# Minibinder substitutions against a bacterial acyl carrier protein

The target was a bacterial acyl carrier protein.

Target sequence: MTVLNETTIRSALRAFIMESFLFGNTEQAFDDSDSFMENGIVDSTGILELISFIEEQYNIQIDDEELIPENLDSINNLVSFIARKTAKMG

Starting binder sequence: PSEEEVREKMYEVRDKVIKVAKENGLPTEEFEKAFSKVFENDEAYEKTLDVIEENADKVGGNKKAKRQFGWEKMALIVYYEKLKRLQQ

The two are predicted to dock like this:
């Protein structure tokens, strides 16, 4: 079992968001602590795609009760959340 | 962002939950009522969150719609906290 590296998770998430929602904006558009909702980075349609990507990429299931800003509203939130979910698997 | 911009974002949440409700055959009056009072006090805000959650439960078998309501509830929480900080 390979332990997932936070840097790798962070890079994969940024790449997905940049490609899927920001269309490859070459300028650094947001910090890892920036709120997706406040900055308009991910909206209600985009979050469904992001959730599906995360569930498939990391082989986890995101429960309805886990749809909270502390888990999902920034890169930092997502990295911490994924680390917690994958640590429980392994 | 200014208070006006944050309030506008909260009204966008209203429009989005109404859209999801319509797509799923749910009445929209509860959302209109709740959001008409959302800025009055914390209790009105909390009731607005409850309305969103109750309607998310009503579409129970439509996981996509339930997650859309869940996201909008999160957005409202984030924007309301921002509004409160700006009013300090």
């Amino acid at each position: 079992m390979t332990v997932l590296n936070e840097t790798t998770i962070r890079s994969a998430l940024r790449a997905f968001i940049m490609e899927s929602f920001l269309f490859g904006n070459t300028e650094q558009a947001f910090d890892d602590s920036d709120s997706f909702m406040e900055n308009g980075i991910v909206d209600s349609t985009g979050i469904l795609e992001l959730i599906s990507f995360i569930e498939e990429q990391y082989n986890i299931q995101i429960d309805d009760e886990e749809l909270i800003p502390e888990n999902l509203d920034s890169i930092n939130n997502l990295v911490s959340f994924i680390a917690r979910k994958t640590a429980k698997m392994g | 962002p200014s208070e006006e911009e944050v309030r506008e974002k909260m009204y966008e949440v209203r429009d989005k939950v109404i859209k999801v409700a319509k797509e799923n055959g749910l009445p929209t009056e509860e959302f209109e009522k709740a959001f008409s009072k959302v800025f009055e006090n914390d209790e009105a805000y909390e009731k607005t969150l409850d309305v969103i959650e109750e309607n998310a439960d009503k579409v129970g078998g439509n996981k996509k719609a339930k997650r859309q309501f869940g996201w909008e509830k999160m957005a409202l929480i984030v924007y309301y906290e921002k509004l409160k900080r700006l009013q300090q």

Every structure and every change in binding described here came from prediction, not measurement.

## Gly70→Ile/Lys82→Leu

Predicted affinity for the Gly70→Ile/Lys82→Leu variant rose sharply. The starting binder had no reliable placement on the target. Now, from the binder's fourth helix, Ile70 packed against target Asp64 and Leu67, and Leu82 against target Glu38. Both residues offer nonpolar surface, and replacing glycine tends to steady a helix, though either substitution could have driven the gain. This design became the parent, the one on which further substitutions were built.

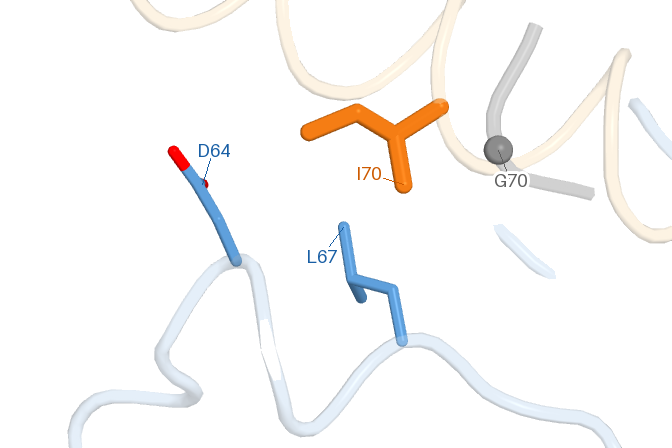
Gly70→Ile beside target Asp64 and Leu67, with the old side chain in gray, the new one in orange and target residues in blue. The close-ups each come from a single predicted structure, whose polar contacts are dashed; the text counts only contacts that most of the models share.

## Phe69→Leu

In the Phe69→Leu variant, the modelled association was far weaker than in the parent. Binder Phe69 had made no consistent target contact, yet with leucine the complex could not be placed reliably. Contacts did not explain this, although the ring may have supported the binder's own fold. The parent was kept.

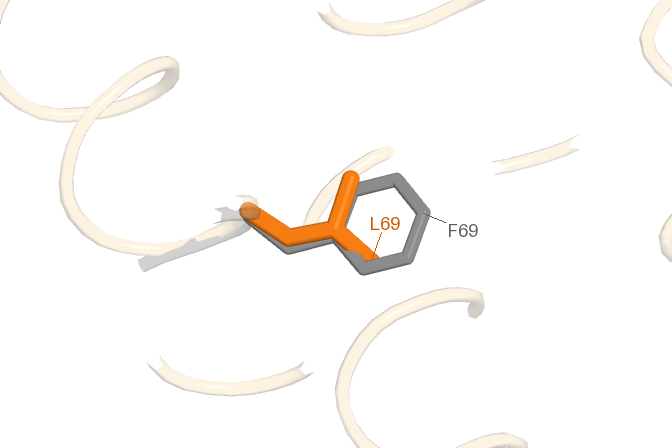
Phe69→Leu laid onto the parent's pose, with no target residue near enough to draw.

## Tyr79→Met/Leu82→Arg

The verdict on Tyr79→Met/Leu82→Arg was likely much worse binding. Binder Tyr79 had rested on target Met37 and Leu82 on target Glu38, whereas their replacements only grazed those residues. Binder Lys16 and Trp71 also lost hydrogen bonds to target Ser44. New contacts from binder Lys64 and Arg67 to target Leu48, and an Arg67 salt bridge to target Asp64, evidently did not compensate, and the pair was dropped.

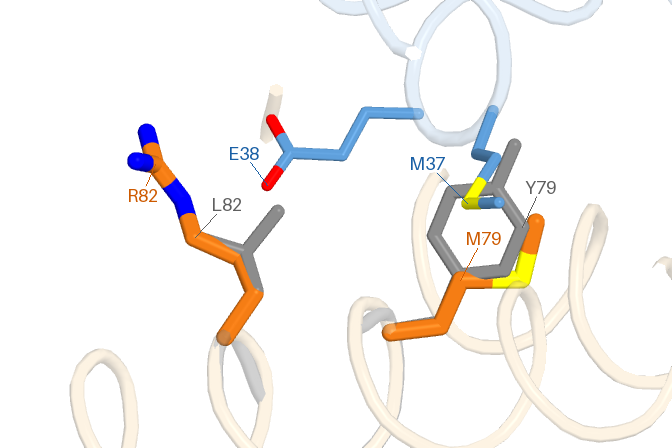
Tyr79→Met/Leu82→Arg near target Met37 and Glu38, with the parent laid onto the new pose.

## Lys16→Arg

Against the target, the Lys16→Arg variant was predicted to perform about on par with the parent. Lys16, in the binder's first helix, had formed a salt bridge with target Asp43 and hydrogen bonds with target Ser44 and Thr45. Arginine kept only the Ser44 bond, and binder Trp71 lost some contact. An unfavorable approach of binder Glu12 to target Asp43 also disappeared, perhaps offsetting the losses. Lysine stayed.

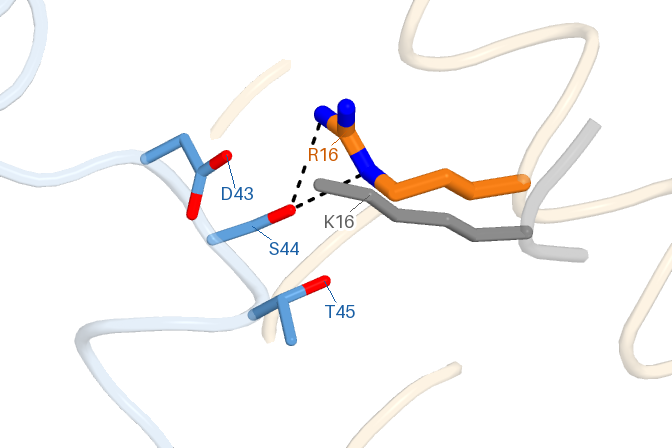
Lys16→Arg beside target Asp43, Ser44 and Thr45.

## Gln68→Phe/Val78→Trp

Versus the parent, Gln68→Phe/Val78→Trp bound far worse in the prediction. Binder Phe68 lay against target Leu48, as glutamine had. Binder Val78, however, had fitted against target Met37, Glu38 and Pro69, and tryptophan retained only Met37. The indole may have been too bulky there, though Phe68 could share the blame. Neither was retained.

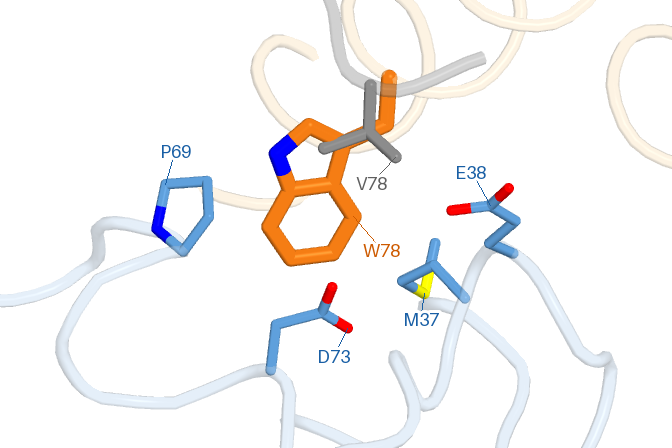
Val78→Trp with target Met37, Glu38, Pro69 and Asp73.

## Glu46→Lys

With Glu46→Lys, the binder was predicted to hold the target more tightly. Position 46, in the binder's third helix, made no steady target contact with either residue, so contacts offered no explanation. Added positive charge might have suited this acidic target at a distance. The design became the new parent.

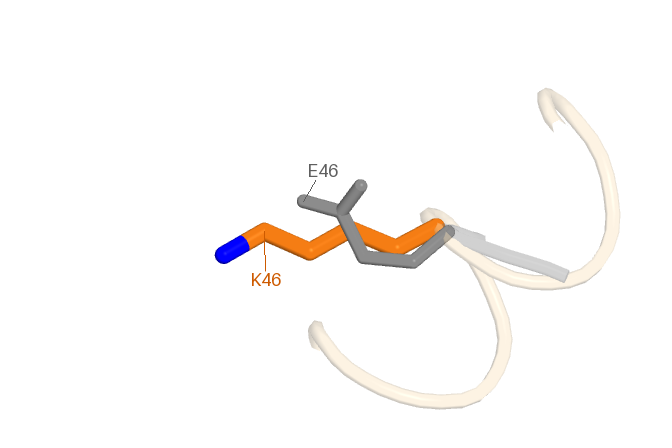
Glu46→Lys, with no target residue close enough to show.

## Trp71→Tyr/Glu72→Asp

Computed affinity for the Trp71→Tyr/Glu72→Asp variant fell steeply. Binder Trp71 had covered a largely nonpolar target patch of Met37, Ser44, Ile47, Leu48, Leu67, Ile68, Pro69 and Leu72, and hydrogen-bonded to the Ser44 backbone. Binder Glu72 had also bonded to target Ser44. The variant had no dependable pose, so the effects of a more polar ring and a shorter acid could not be told apart. It was discarded.

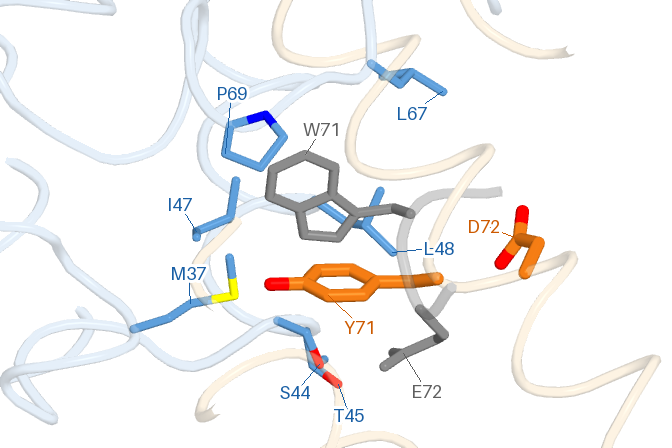
Trp71→Tyr/Glu72→Asp laid onto the parent's pose, near target Met37, Ser44, Ile47, Leu48 and Leu67.

## Glu72→Ala/Met74→Ser

In the Glu72→Ala/Met74→Ser variant, predicted binding was much weaker than in the parent. Alanine could not replace binder Glu72's hydrogen bond to target Ser44. Binder Met74 had packed against target Ile68 and Pro69; serine kept Pro69 and bonded to the backbone of target Leu67, but offered little nonpolar surface. Binder Lys16 also let go of target Asp43 and Ser44. The parent stood.

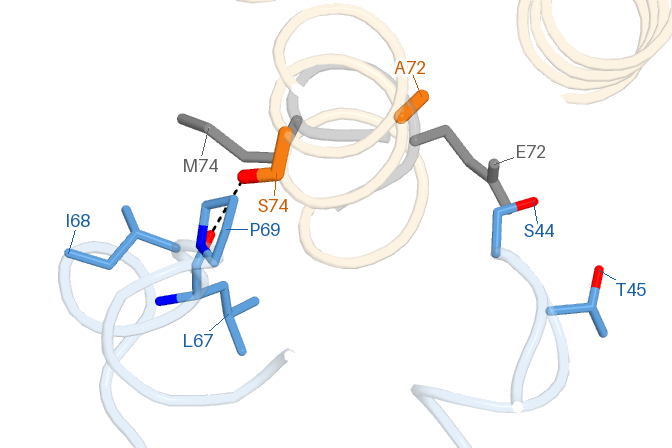
Glu72→Ala/Met74→Ser with target Ser44, Thr45, Leu67, Ile68 and Pro69.

## Ile70→Gly/Trp71→Phe

For Ile70→Gly/Trp71→Phe, the prediction was far worse binding. Glycine gave up binder Ile70's packing on target Asp64 and only brushed target Leu67. Binder Phe71 met target Ile47, Leu48, Ile51 and Leu67, a narrower footprint than tryptophan's and without its hydrogen bond. Binder Met74 reached target Met37 and Leu72, but that apparently fell short of replacing the lost packing. The pair was set aside.

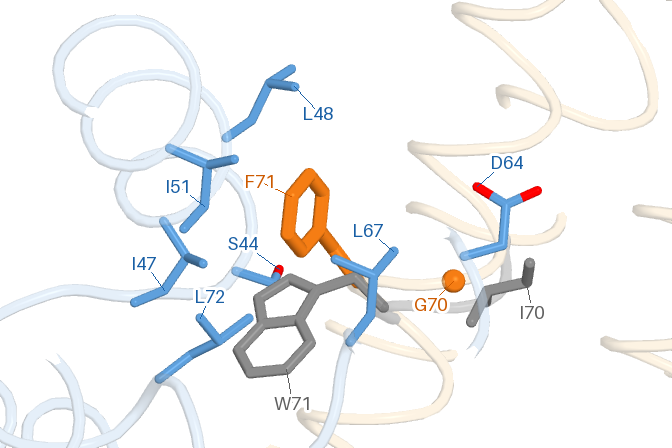
Ile70→Gly/Trp71→Phe among target Ile47, Leu48, Ile51, Asp64 and Leu67.

## Glu72→Ser

Against the target, the Glu72→Ser variant was computed to perform worse than the parent. Binder Ser72 was probably too short to reach target Ser44. Binder Lys16 also lost its salt bridge to target Asp43 and its hydrogen bonds to target Ser44 and Thr45. As a lone substitution, this showed that glutamate mattered, perhaps partly by positioning Lys16. Glu72 was kept.

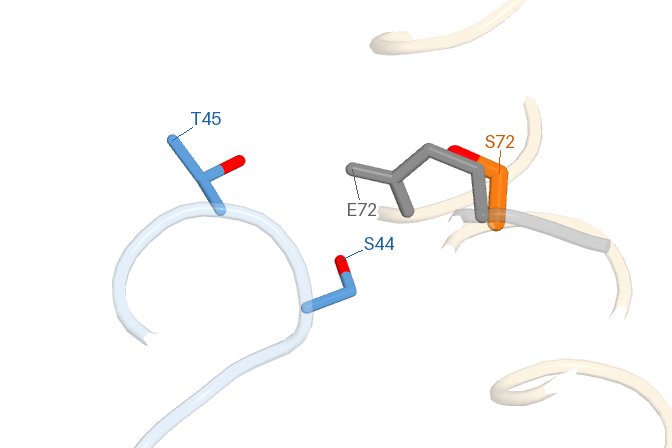
Glu72→Ser beside target Ser44 and Thr45.

## Ala75→Trp/Leu82→Arg

Relative to the parent, Ala75→Trp/Leu82→Arg was expected to bind worse. Binder Ala75 had only skimmed target Met37 and Ser44, while tryptophan packed against target Met37, Glu38, Pro69 and Asp73. Binder Arg82 formed a salt bridge with target Glu38. Yet binder Trp71 lost target Leu48 and its Ser44 hydrogen bond, and binder Val78 lost target Met37. The new contacts seemed to come at the expense of established ones, and the design was dropped.

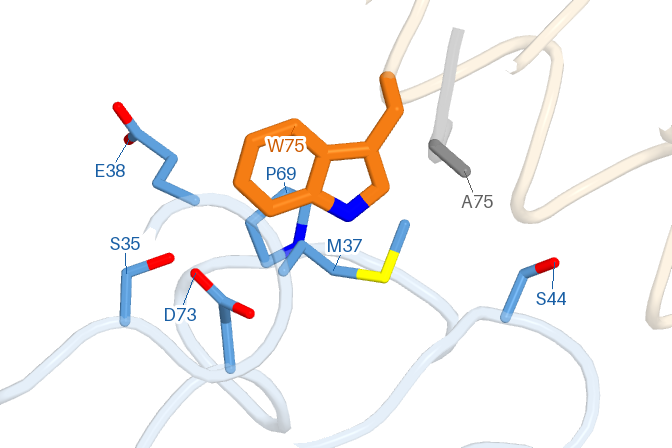
Ala75→Trp near target Met37, Glu38, Ser44, Pro69 and Asp73.

## Arg67→Glu/Trp71→Phe

With Arg67→Glu/Trp71→Phe, the modelled binder gripped the target far less tightly. Binder Arg67 had packed against target Leu48 and Leu67, formed a salt bridge with target Glu55 and hydrogen-bonded to the backbone of target Ile62. Glutamate would bring like charge toward Glu55, while Phe71 would cover less surface than tryptophan. No trustworthy pose emerged, and the parent remained.

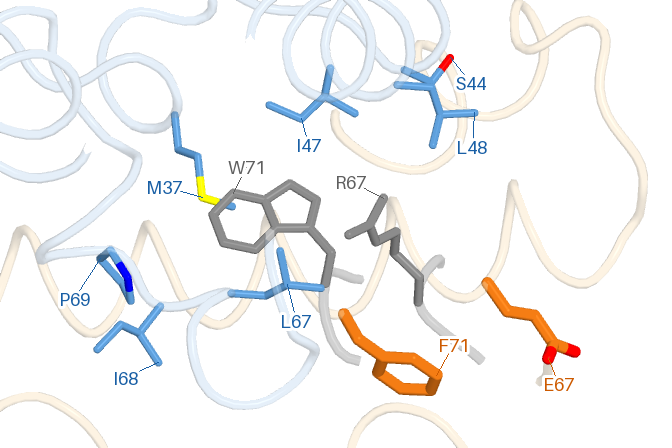
Arg67→Glu/Trp71→Phe with target Met37, Ser44, Ile47, Leu48 and Leu67.

## Arg67→Ile/Tyr79→His

Predicted affinity for the Arg67→Ile/Tyr79→His variant dropped heavily, and its placement was uncertain. Isoleucine at binder position 67 could supply neither the salt bridge to target Glu55 nor the hydrogen bond to target Ile62. Histidine offered target Met37 a smaller, more polar ring than binder Tyr79 had. Either change could have been responsible, and neither was kept.

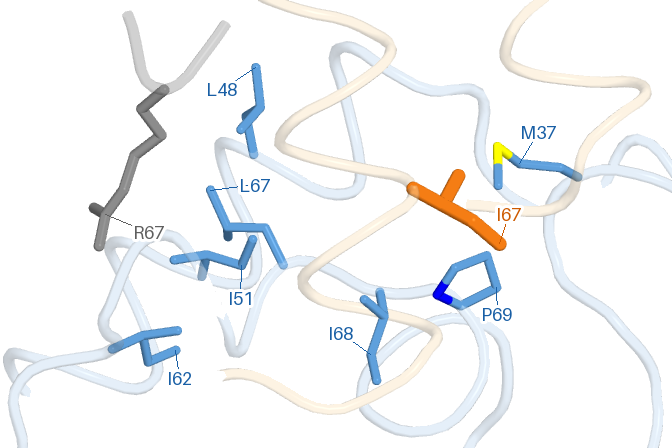
Arg67→Ile laid onto the parent's pose, near target Leu48, Ile51, Ile62 and Leu67.

## Arg67→Phe

In the Arg67→Phe variant, the computed interaction was far weaker than in the parent, again without a settled pose. This substitution isolated binder position 67. A large nonpolar ring was not enough, suggesting that the site needed arginine's combination of a long stem for packing and a charged, hydrogen-bonding tip. Arg67 stayed.

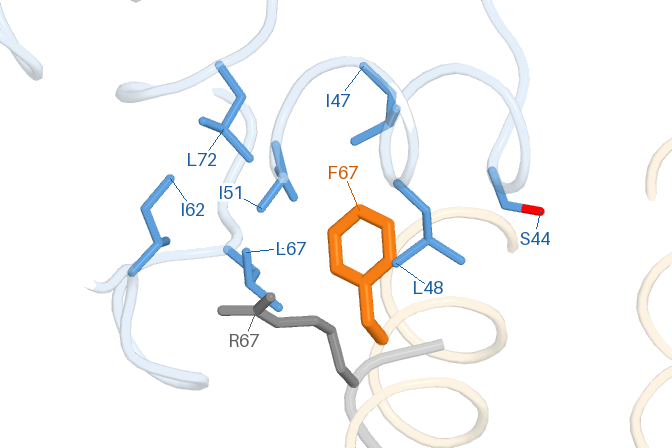
Arg67→Phe among target Leu48, Ile51, Ile62 and Leu67.

## Lys63→Trp

The outlook for Lys63→Trp was likely much worse binding. Lys63, early in the binder's fourth helix, had made only glancing contact with target Gln61, yet the variant had no credible pose. So slight a contact did not explain the loss; added bulk or the removal of positive charge may have mattered. Lysine was retained.

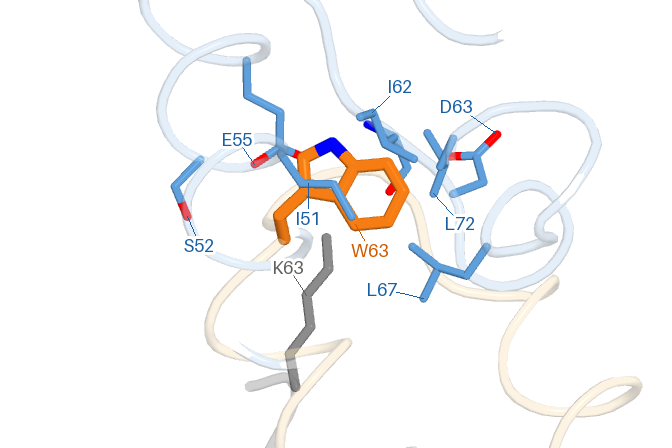
Lys63→Trp laid onto the parent's pose, near target Ile51, Glu55, Ile62 and Asp63.

## Glu72→Asp/Tyr79→Val

Against the target, the Glu72→Asp/Tyr79→Val variant fared far worse than the parent in the prediction. The binder adopted a different pose, in which its Asp72 scarcely reached target Ser44 and its Val79 had no steady contact in place of tyrosine's with target Met37. Aspartate kept the charge, so reach may also have mattered at position 72, though it was not tested alone. The pair was rejected.

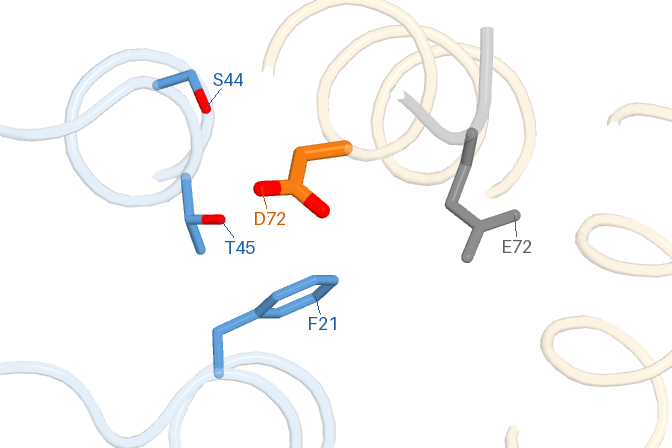
Glu72→Asp near target Phe21, Ser44 and Thr45, with the parent laid onto the new pose.

## Lys47→Glu/Trp71→Val

Versus the parent, Lys47→Glu/Trp71→Val was predicted to bind better. Position 47, in the binder's third helix, had no steady target contact before or after. Binder Val71 packed against only target Ser44, Ile47 and Leu48, but binder Met74 gained target Met37 and Ile47, and binder Lys66 gained target Asp64. The compact valine may have let neighboring side chains settle onto the target, although Glu47's share was unknown. This design became the parent.

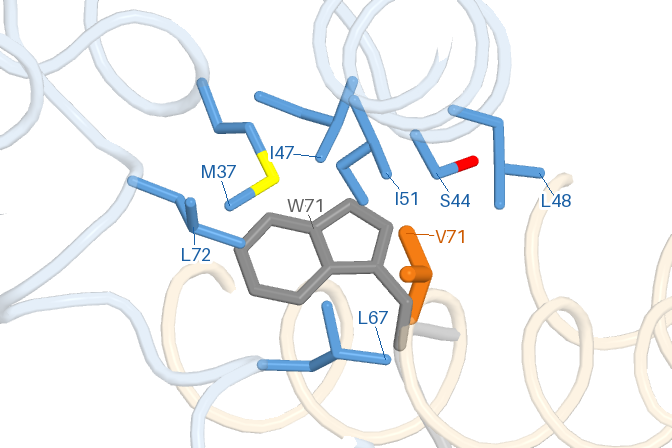
Trp71→Val with target Met37, Ser44, Ile47, Leu48 and Leu67.

## Val71→Thr/Ala75→Lys

With Val71→Thr/Ala75→Lys, the binder appeared in the model to bind much less tightly. Threonine resembles valine in shape but exchanges a methyl for a hydroxyl, and binder Thr71 lost target Leu48. Binder Lys75 pressed against target Met37 and Ser44, while binder Lys16 lost its polar bonds to target Asp43, Ser44 and Thr45. Added polarity at position 71 or crowding at 75 could have been the cause. Neither went forward.

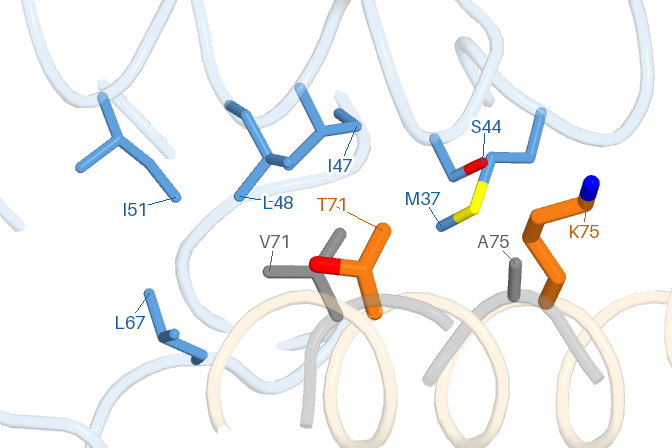
Val71→Thr/Ala75→Lys near target Met37, Ser44, Ile47 and Leu48.

## Ile70→Gly/Val71→Phe

Modelled affinity for the Ile70→Gly/Val71→Phe variant fell sharply. Binder Phe71 reached target Ile51 and Leu67 in addition to Ile47 and Leu48, but left Ser44. Binder Gly70 again lost target Asp64 and only skimmed Leu67. Both designs that restored glycine had declined, consistent with a need for Ile70, but both also carried Phe71. The parent was kept.

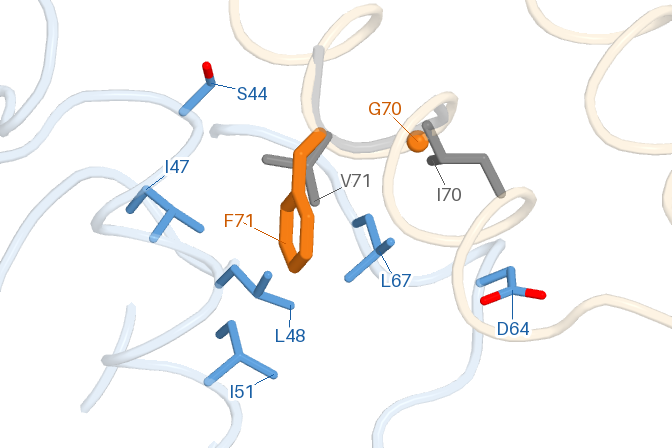
Ile70→Gly/Val71→Phe among target Ile47, Leu48, Ile51, Asp64 and Leu67.

## The resulting design

The best design carried Glu46→Lys/Lys47→Glu/Gly70→Ile/Trp71→Val/Lys82→Leu. It was predicted to bind far better than the start, with a confidently modelled interface.

Final binder sequence: PSEEEVREKMYEVRDKVIKVAKENGLPTEEFEKAFSKVFENDEAYKETLDVIEENADKVGGNKKAKRQFIVEKMALIVYYELLKRLQQ

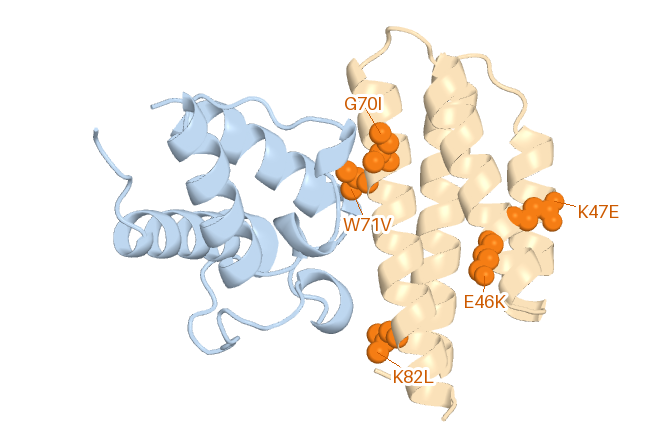
The whole final complex, with the target in pale blue, the binder in pale orange and side chains that differ from the start as orange spheres.

## What this target wanted from a binder

The predictions favored a helix that laid nonpolar side chains along the target. Binder Ile70 met target Asp64 and Leu67, compact Val71 met target Ser44, Ile47 and Leu48, and flexible Met74 spanned target Met37, Ile47, Ile68, Pro69 and Leu72. Further along, binder Val78 and Tyr79 covered target Met37, and Leu82 rested on target Glu38.

Around this packing, the models favored long polar side chains. The clearest cases were binder Arg67, linking target Glu55 and the Ile62 backbone, and binder Glu72, reaching target Ser44. Binder Lys16, Lys66 and Arg85 paired with target Asp43, Asp64 and Glu38 respectively, and arginine was tolerated at position 16. Binder Phe69, Lys63 and Lys46 were also preferred despite little or no target contact.

The predictions argued most directly against replacing binder Arg67, Phe69 or Lys63, or shortening Glu72. Paired substitutions gave more tentative warnings against glycine at binder position 70, polar groups or phenylalanine at 71, serine at 74, bulk at 75 or 78, smaller residues at 79 and arginine at 82. New contacts tended not to help when established ones were lost around them.